Reworking a minibinder for a Pseudoclavibacter Fe-S metabolism domain

An arginine stands out on the Fe-S metabolism associated domain-containing protein from Pseudoclavibacter, offering a positive charge and hydrogen bond donors beside a proline-rich stretch of surface. That surface is the target for a 77-residue minibinder. Every complex described here is modeled, and every binding outcome is a prediction rather than a measurement.

Target sequence: MHDVTLPESLDLLREELLEVSPRDRLELLAEIGAELPGVDPGDAESFERVIECQSPVFFDVSLTPERRVHLRISVPPGAPMTRGFAAALVQGVDGQEPEALLRLPEDLPSALGLTDLVSPLRRSGMVALQARAKRQLLERLSAAGLS

Starting binder: PKDPEKAFERIISLIKENVEDEKDFEKILKRLYEIKKESGGKITKRSLKLMLIYLENNIDPENHWKVYDRVHKIIHS

Here is the predicted structure of the unmutated complex.
């Protein structure tokens, strides 16, 4: 576990989550979700929908001129667990080199200690968001390399 | 909220309006009262947030995600 390829900020967050009881962990994740940066509704209309999430979750991955990841995720305020996971992902990946997203463990909810704390459907949506973000990044990298 | 007990009653009413299966409603209500009991028998801002966490994880979210949004608004009104 110590040889996990998590970005530093996300690894620190994982440590904080694992230090508290399961009940407090969900509450901490919700507080992290309160920090998810807002997305302009006009911009979110053009984002990709994460259809595996029952809530209307939208996201976009782009590359800055410095070839850093710019990850934006829109999650309804009434979905605190989904928002918390999204905020953790943004916190770990936004502004970082592409490897920060590409090298994440495939089951990030498990790495954050959420496996038995959220329902299978919510966990599946979280994993799908992560996988879709990675796919978009690969598409952006390929387009930049071929163009 | 200004009146946490009133907020709790509004949340119960909202769930009752949006959950048609009597067994599902009773299960949800039982859990909400358990959260109240675990919080010292009083409705607090923290206990309301815990209830929203439960609702997101346990109500049929495909048909009821707007319910969570309305619950969130009640909590923060």
């Amino acid at each position: 576990m110590h040889d996990v390829t998590l970005p530093e900020s996300l690894d620190l967050l994982r440590e904080e989550l694992l230090e508290v009881s399961p009940r407090d962990r969900l509450e901490l994740l919700a507080e992290i979700g309160a920090e998810l940066p807002g997305v302009d509704p006009g911009d979110a209309e053009s984002f990709e929908r994460v259809i595996e999430c029952q809530s209307p979750v939208f996201f976009d991955v782009s590359l800055t001129p410095e070839r850093r990841v710019h990850l934006r995720i829109s999650v309804p305020p009434g979905a605190p667990m989904t928002r918390g996971f999204a905020a953790a992902l943004v916190q770990g990946v936004d502004g970082q080199e592409p490897e920060a997203l590409l090298r994440l463990p495939e089951d990030l909810p498990s790495a954050l200690g959420l496996t038995d704390l959220v329902s299978p459907l919510r966990r599946s949506g979280m994993v799908a968001l992560q996988a879709r973000a990675k796919r978009q990044l690969l598409e952006r990298l390929s387009a930049a390399g071929l163009s | 909220p200004k009146d946490p007990e009133k907020a709790f009653e509004r949340i119960i009413s909202l769930i009752k309006e949006n959950v048609e299966d009597e067994k599902d409603f009773e299960k949800i209500l039982k859990r909400l009262y358990e959260i109240k009991k675990e919080s010292g028998g009083k409705i607090t801002k923290r206990s309301l947030k815990l209830m929203l966490i439960y609702l997101e994880n346990n109500i049929d979210p495909e048909n009821h995600w707007k319910v969570y949004d309305r619950v969130h608004k009640i909590i923060h009104s």

The binder's third helix lays L52 and I53 against target P80 and its neighbors. Binder E56 hydrogen bonds to target M81 and T82 and, through its own backbone, to that arginine, R122. From the fourth helix, W65, Y68 and H72 rest on target loops. Each candidate is built on the baseline, the best design so far, and compared with it. Substitutions always refer to the binder.

The first candidate combines I59L and H72F, and the predicted effect on affinity is strongly beneficial. In the loop after the third helix, L59 gains a backbone hydrogen bond to target R122. F72 covers target P77 and G78, where histidine reached only P77, and binder N57 adds a hydrogen bond to target S119. A nonpolar ring plausibly suits a proline and glycine surface, though neither substitution can take sole credit. Both enter the baseline.

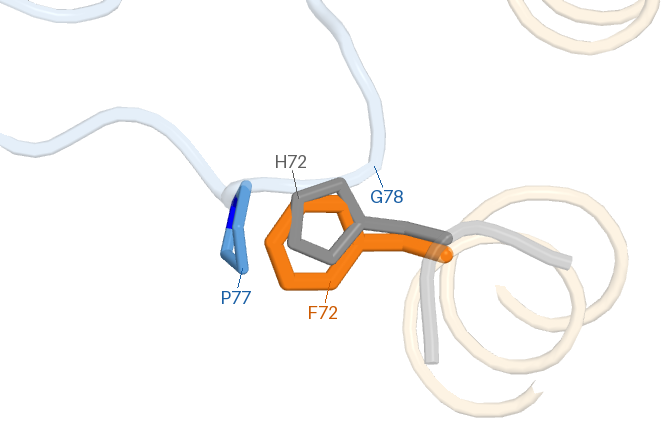
H72F beside target P77 and G78, with the old side chain in gray, the new one in orange and target residues in blue. In every panel, a dashed line is a polar contact in that particular model; the description keeps to bonds found in a majority of the models.

Introducing E56K and N57Q sharply lowers predicted affinity. In the baseline, E56 hydrogen bonds to the backbone of target M81 and T82 and to the T82 side chain, while N57 bonds to target L117 and S119. The variant has no reliable placement on the target. Lysine cannot accept hydrogen bonds as glutamate does, a likely problem, but the longer Q57 may contribute.

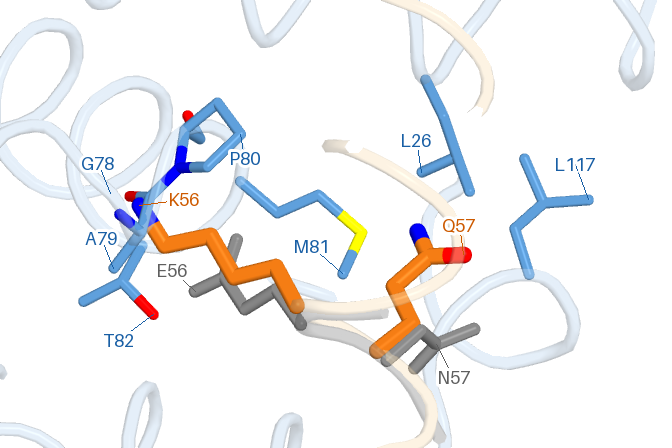
E56K and N57Q laid onto the earlier design's pose, near target M81, T82 and L117.

Following P61G, modeled affinity increases. Proline in this binder loop only grazes target Q54, whereas glycine makes a backbone hydrogen bond to it. Removing the ring frees a backbone NH and loosens the chain, which may help the loop settle. G61 is carried forward.

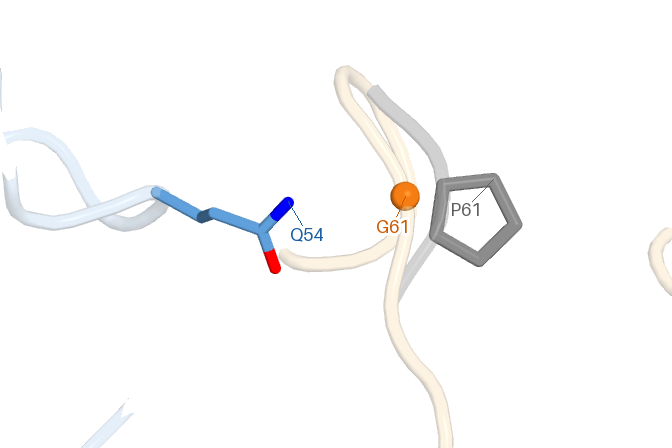
P61G beside target Q54.

The computed outcome for F72M is a large loss. Methionine touches the same target residues as phenylalanine, P77 and G78, so the contacts alone do not explain it. A flat, rigid ring may fit against proline better than a flexible chain does.

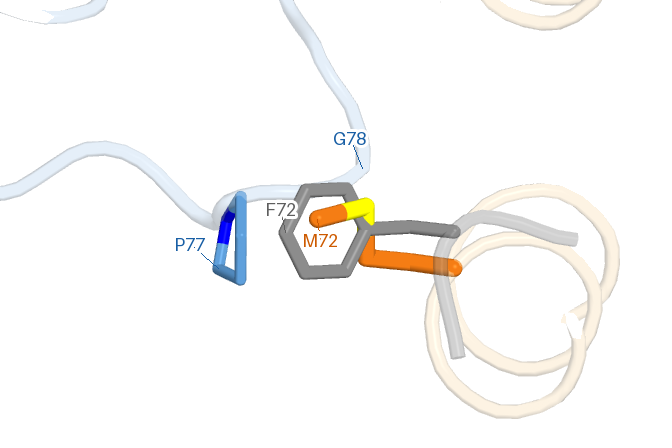
F72M beside target P77 and G78.

Pairing L52V with N57D sends predicted affinity down. The shorter valine keeps target P80 but no longer reaches G78. Aspartate gains a salt bridge to target R122 but loses the hydrogen bond to the L117 backbone, probably because it lacks asparagine's side-chain donor. Either loss could outweigh the new charge pair, and the baseline stays.

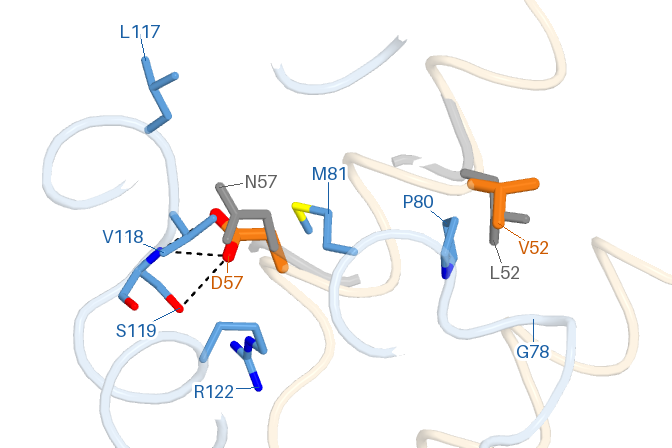
L52V and N57D among target G78, P80, L117, S119 and R122.

For D60R, essentially no effect on affinity is expected. The loop aspartate lies against target L121 and forms a salt bridge with R122, while arginine merely brushes target Q54. That bridge appears dispensable, or is offset by gains such as a hydrogen bond from binder Y68 to target S55. The baseline keeps D60.

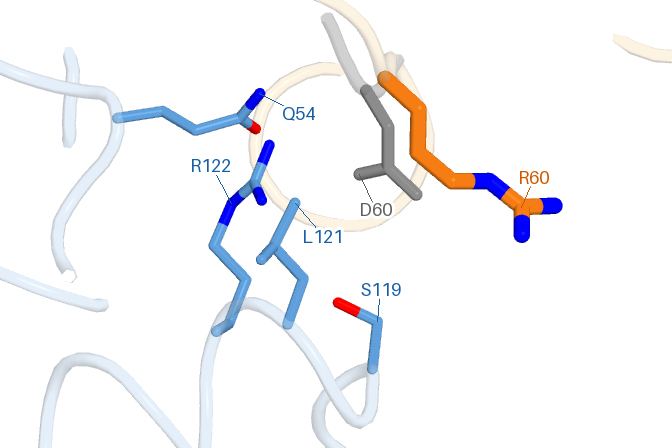
D60R with target Q54, S119, L121 and R122.

Introducing L50V and E56M greatly weakens predicted binding. Baseline L50 leans on target E27 and E56 bonds to target M81 and T82, but the variant finds no convincing bound arrangement. Methionine is a poor stand-in for a hydrogen-bonding carboxylate, although the smaller V50 may share the blame.

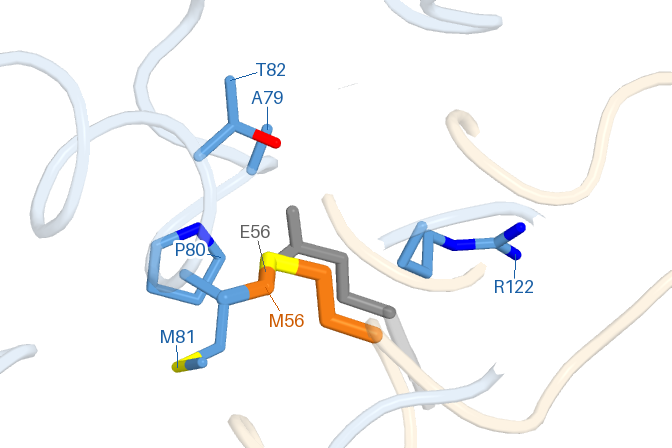
E56M near target A79, P80, M81, T82 and R122.

With N57F, modeled affinity decreases steeply. Phenylalanine makes nonpolar contact with target L26, M81, L117 and V118, but gives up asparagine's hydrogen bonds to the L117 and S119 backbone. Despite its greasy side chains, this target loop seems to need a polar partner.

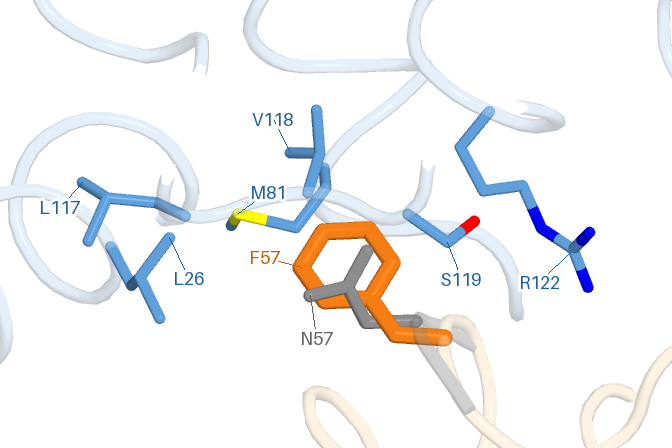
N57F among target L26, M81, L117, V118 and S119.

The predicted result of E56Q is a large loss. Glutamine is nearly the same shape as glutamate, yet the binder no longer docks in a dependable position. This suggests that the bonds to target M81 and T82 rely on the charged carboxylate, a classic partner for backbone NH groups at the start of a helix.

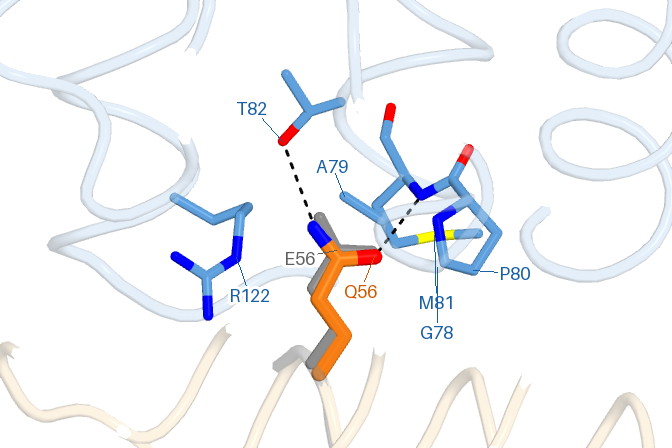
E56Q near target P80, M81, T82 and R122.

K45L moves predicted affinity up. Neither lysine nor leucine at this third-helix position makes lasting contact with the target, so the benefit is presumably indirect, perhaps through a steadier helix. Elsewhere, binder Y68 and the L59 backbone gain hydrogen bonds to target R122, and N57 touches target M81. L45 joins the baseline.

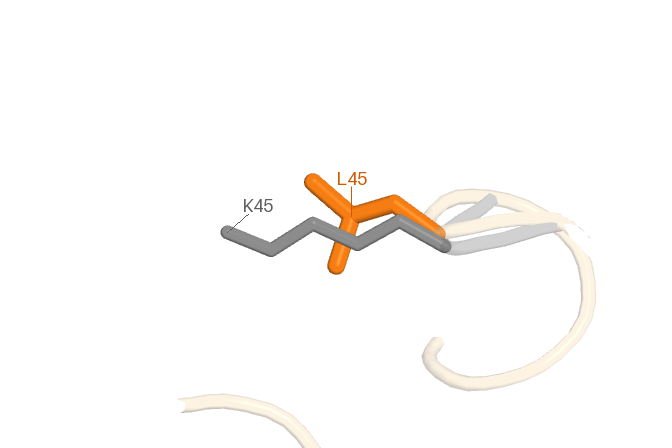
K45L, with no target residue close enough to be drawn.

The expected effect of G61D is detrimental. In this baseline glycine only skims target Q54, as does aspartate, so direct contact explains little. Binder N57 loses its backbone hydrogen bond to target R122, hinting that a side chain here shifts the loop. G61 stays.

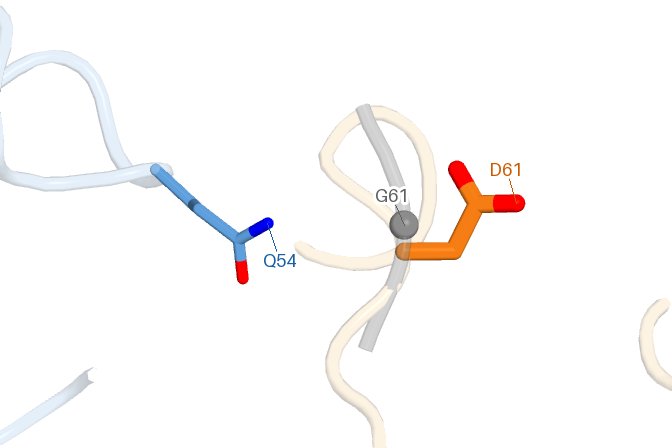
G61D beside target Q54.

Introducing N57M and E62I lowers computed affinity substantially. Methionine still lies against target M81 and V118 but cannot reproduce asparagine's side-chain hydrogen bonds to L117 and S119. Isoleucine gives up only a glancing contact with target Q54. Position 57 is the likelier cause, though the pair does not prove it.

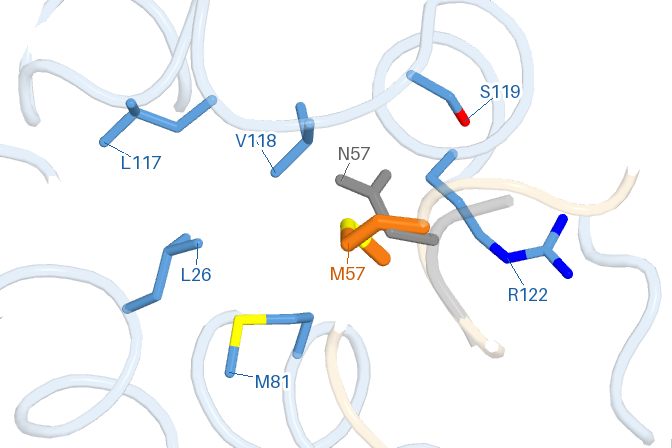
N57M among target M81, L117, V118, S119 and R122.

Following N58L, predicted affinity falls a long way. Asparagine hardly reaches target R122, and leucine has no persistent target contact. Its neighbor N57, however, loses backbone hydrogen bonds to target S119 and R122. N58 may shape the end of the third helix so that N57 sits well.

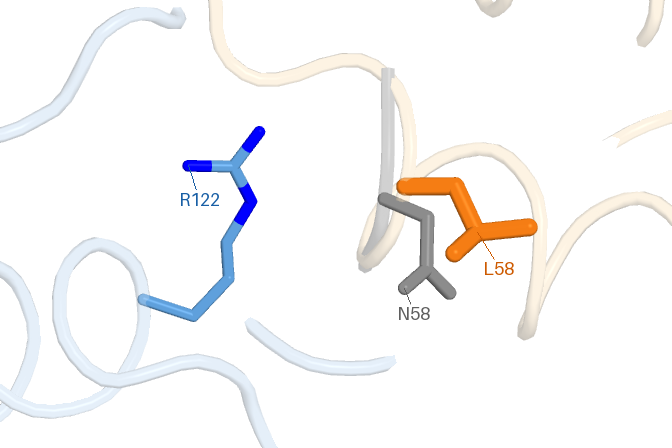
N58L near target R122.

The modeled outcome for L59D is a wash. Both residues hydrogen bond to target R122 through their backbone, which may explain the tolerance for such different side chains. Binder D60 loses its salt bridge to R122, while binder D69 picks up contacts with target P77 and G78. The baseline retains L59.

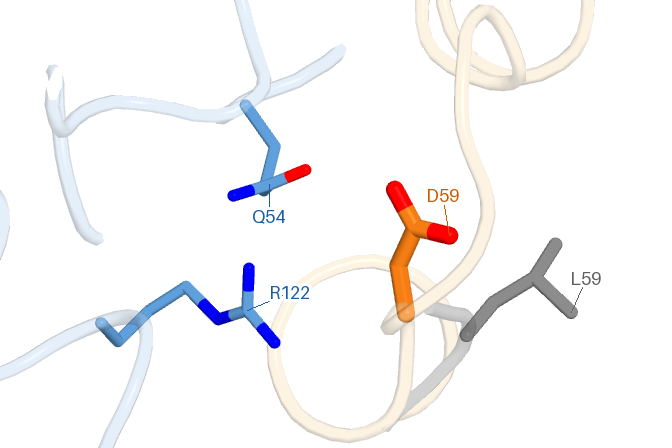
L59D with target Q54 and R122.

E56R sends expected affinity far down. Where glutamate accepts hydrogen bonds from target M81 and T82, arginine brings a bulky positive donor, and no trustworthy complex emerges. Its charge probably suits neither that helix start nor nearby target R122.

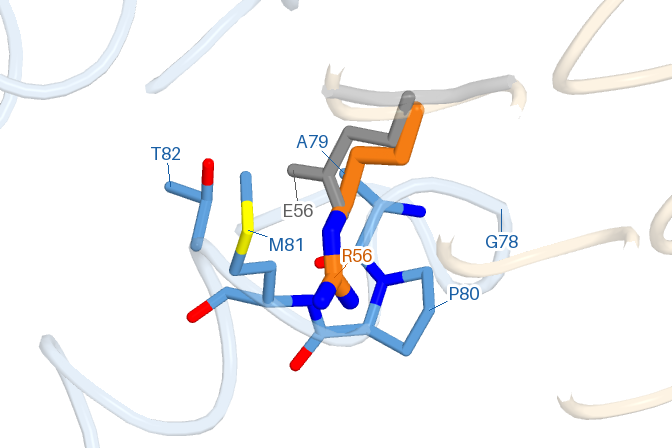
E56R laid onto the earlier design's pose, near target A79, P80, M81 and T82.

Tried on the baseline that now includes L45, E56Q is predicted to be strongly detrimental. This time there is a complex to inspect. Glutamine keeps hydrogen bonds to the target's M81 backbone and T82 side chain but loses the one to the T82 backbone, and binder N57 loses hydrogen bonds to target S119. Trading an acceptor oxygen for an NH2 group appears to disturb both sites.

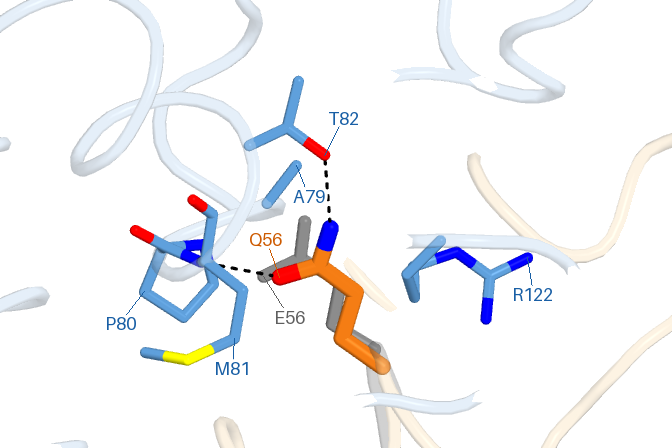
E56Q with target A79, P80, M81, T82 and R122.

Introducing Y68S leaves predicted affinity about where it was. Serine still touches target G78 but lacks tyrosine's hydrogen bond to target R122. New contacts from binder D69 to target P77 and G78 may compensate. Y68 stays.

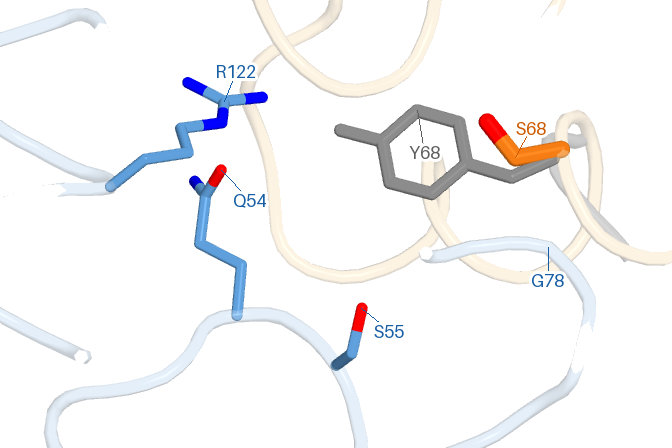
Y68S with target Q54, S55, G78 and R122.

The best design overall carries K45L, I59L, P61G and H72F. Its interface is modeled with confidence, and it is predicted to bind far better than the starting binder.

Final binder: PKDPEKAFERIISLIKENVEDEKDFEKILKRLYEIKKESGGKITLRSLKLMLIYLENNLDGENHWKVYDRVFKIIHS

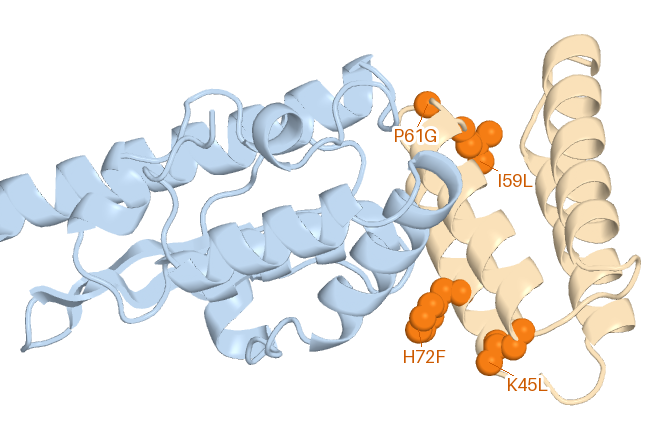
The final complex, with the target in pale blue, the binder in pale orange and side chains that differ from the start as orange spheres.

The predictions favor a binder built around two polar anchors: glutamate at position 56 for target M81 and T82, and asparagine at 57 for the backbone of target L117 and S119. Every candidate replacing either fares worse. They also favor phenylalanine at 72 over target P77 and G78. Around these, binder L52, I53 and W65 supply nonpolar packing and R46 pairs with target E27, though none of these four is tested alone.

Positions with little direct contact matter too, with leucine preferred at 45, asparagine at 58 and glycine at 61, while 59, 60 and 68 tolerate the replacements tried. The changes to avoid, by these predictions, are neutralizing or reversing the charge at 56, trading the hydrogen bonds at 57 for hydrophobic bulk, and replacing the ring at 72 with a flexible chain.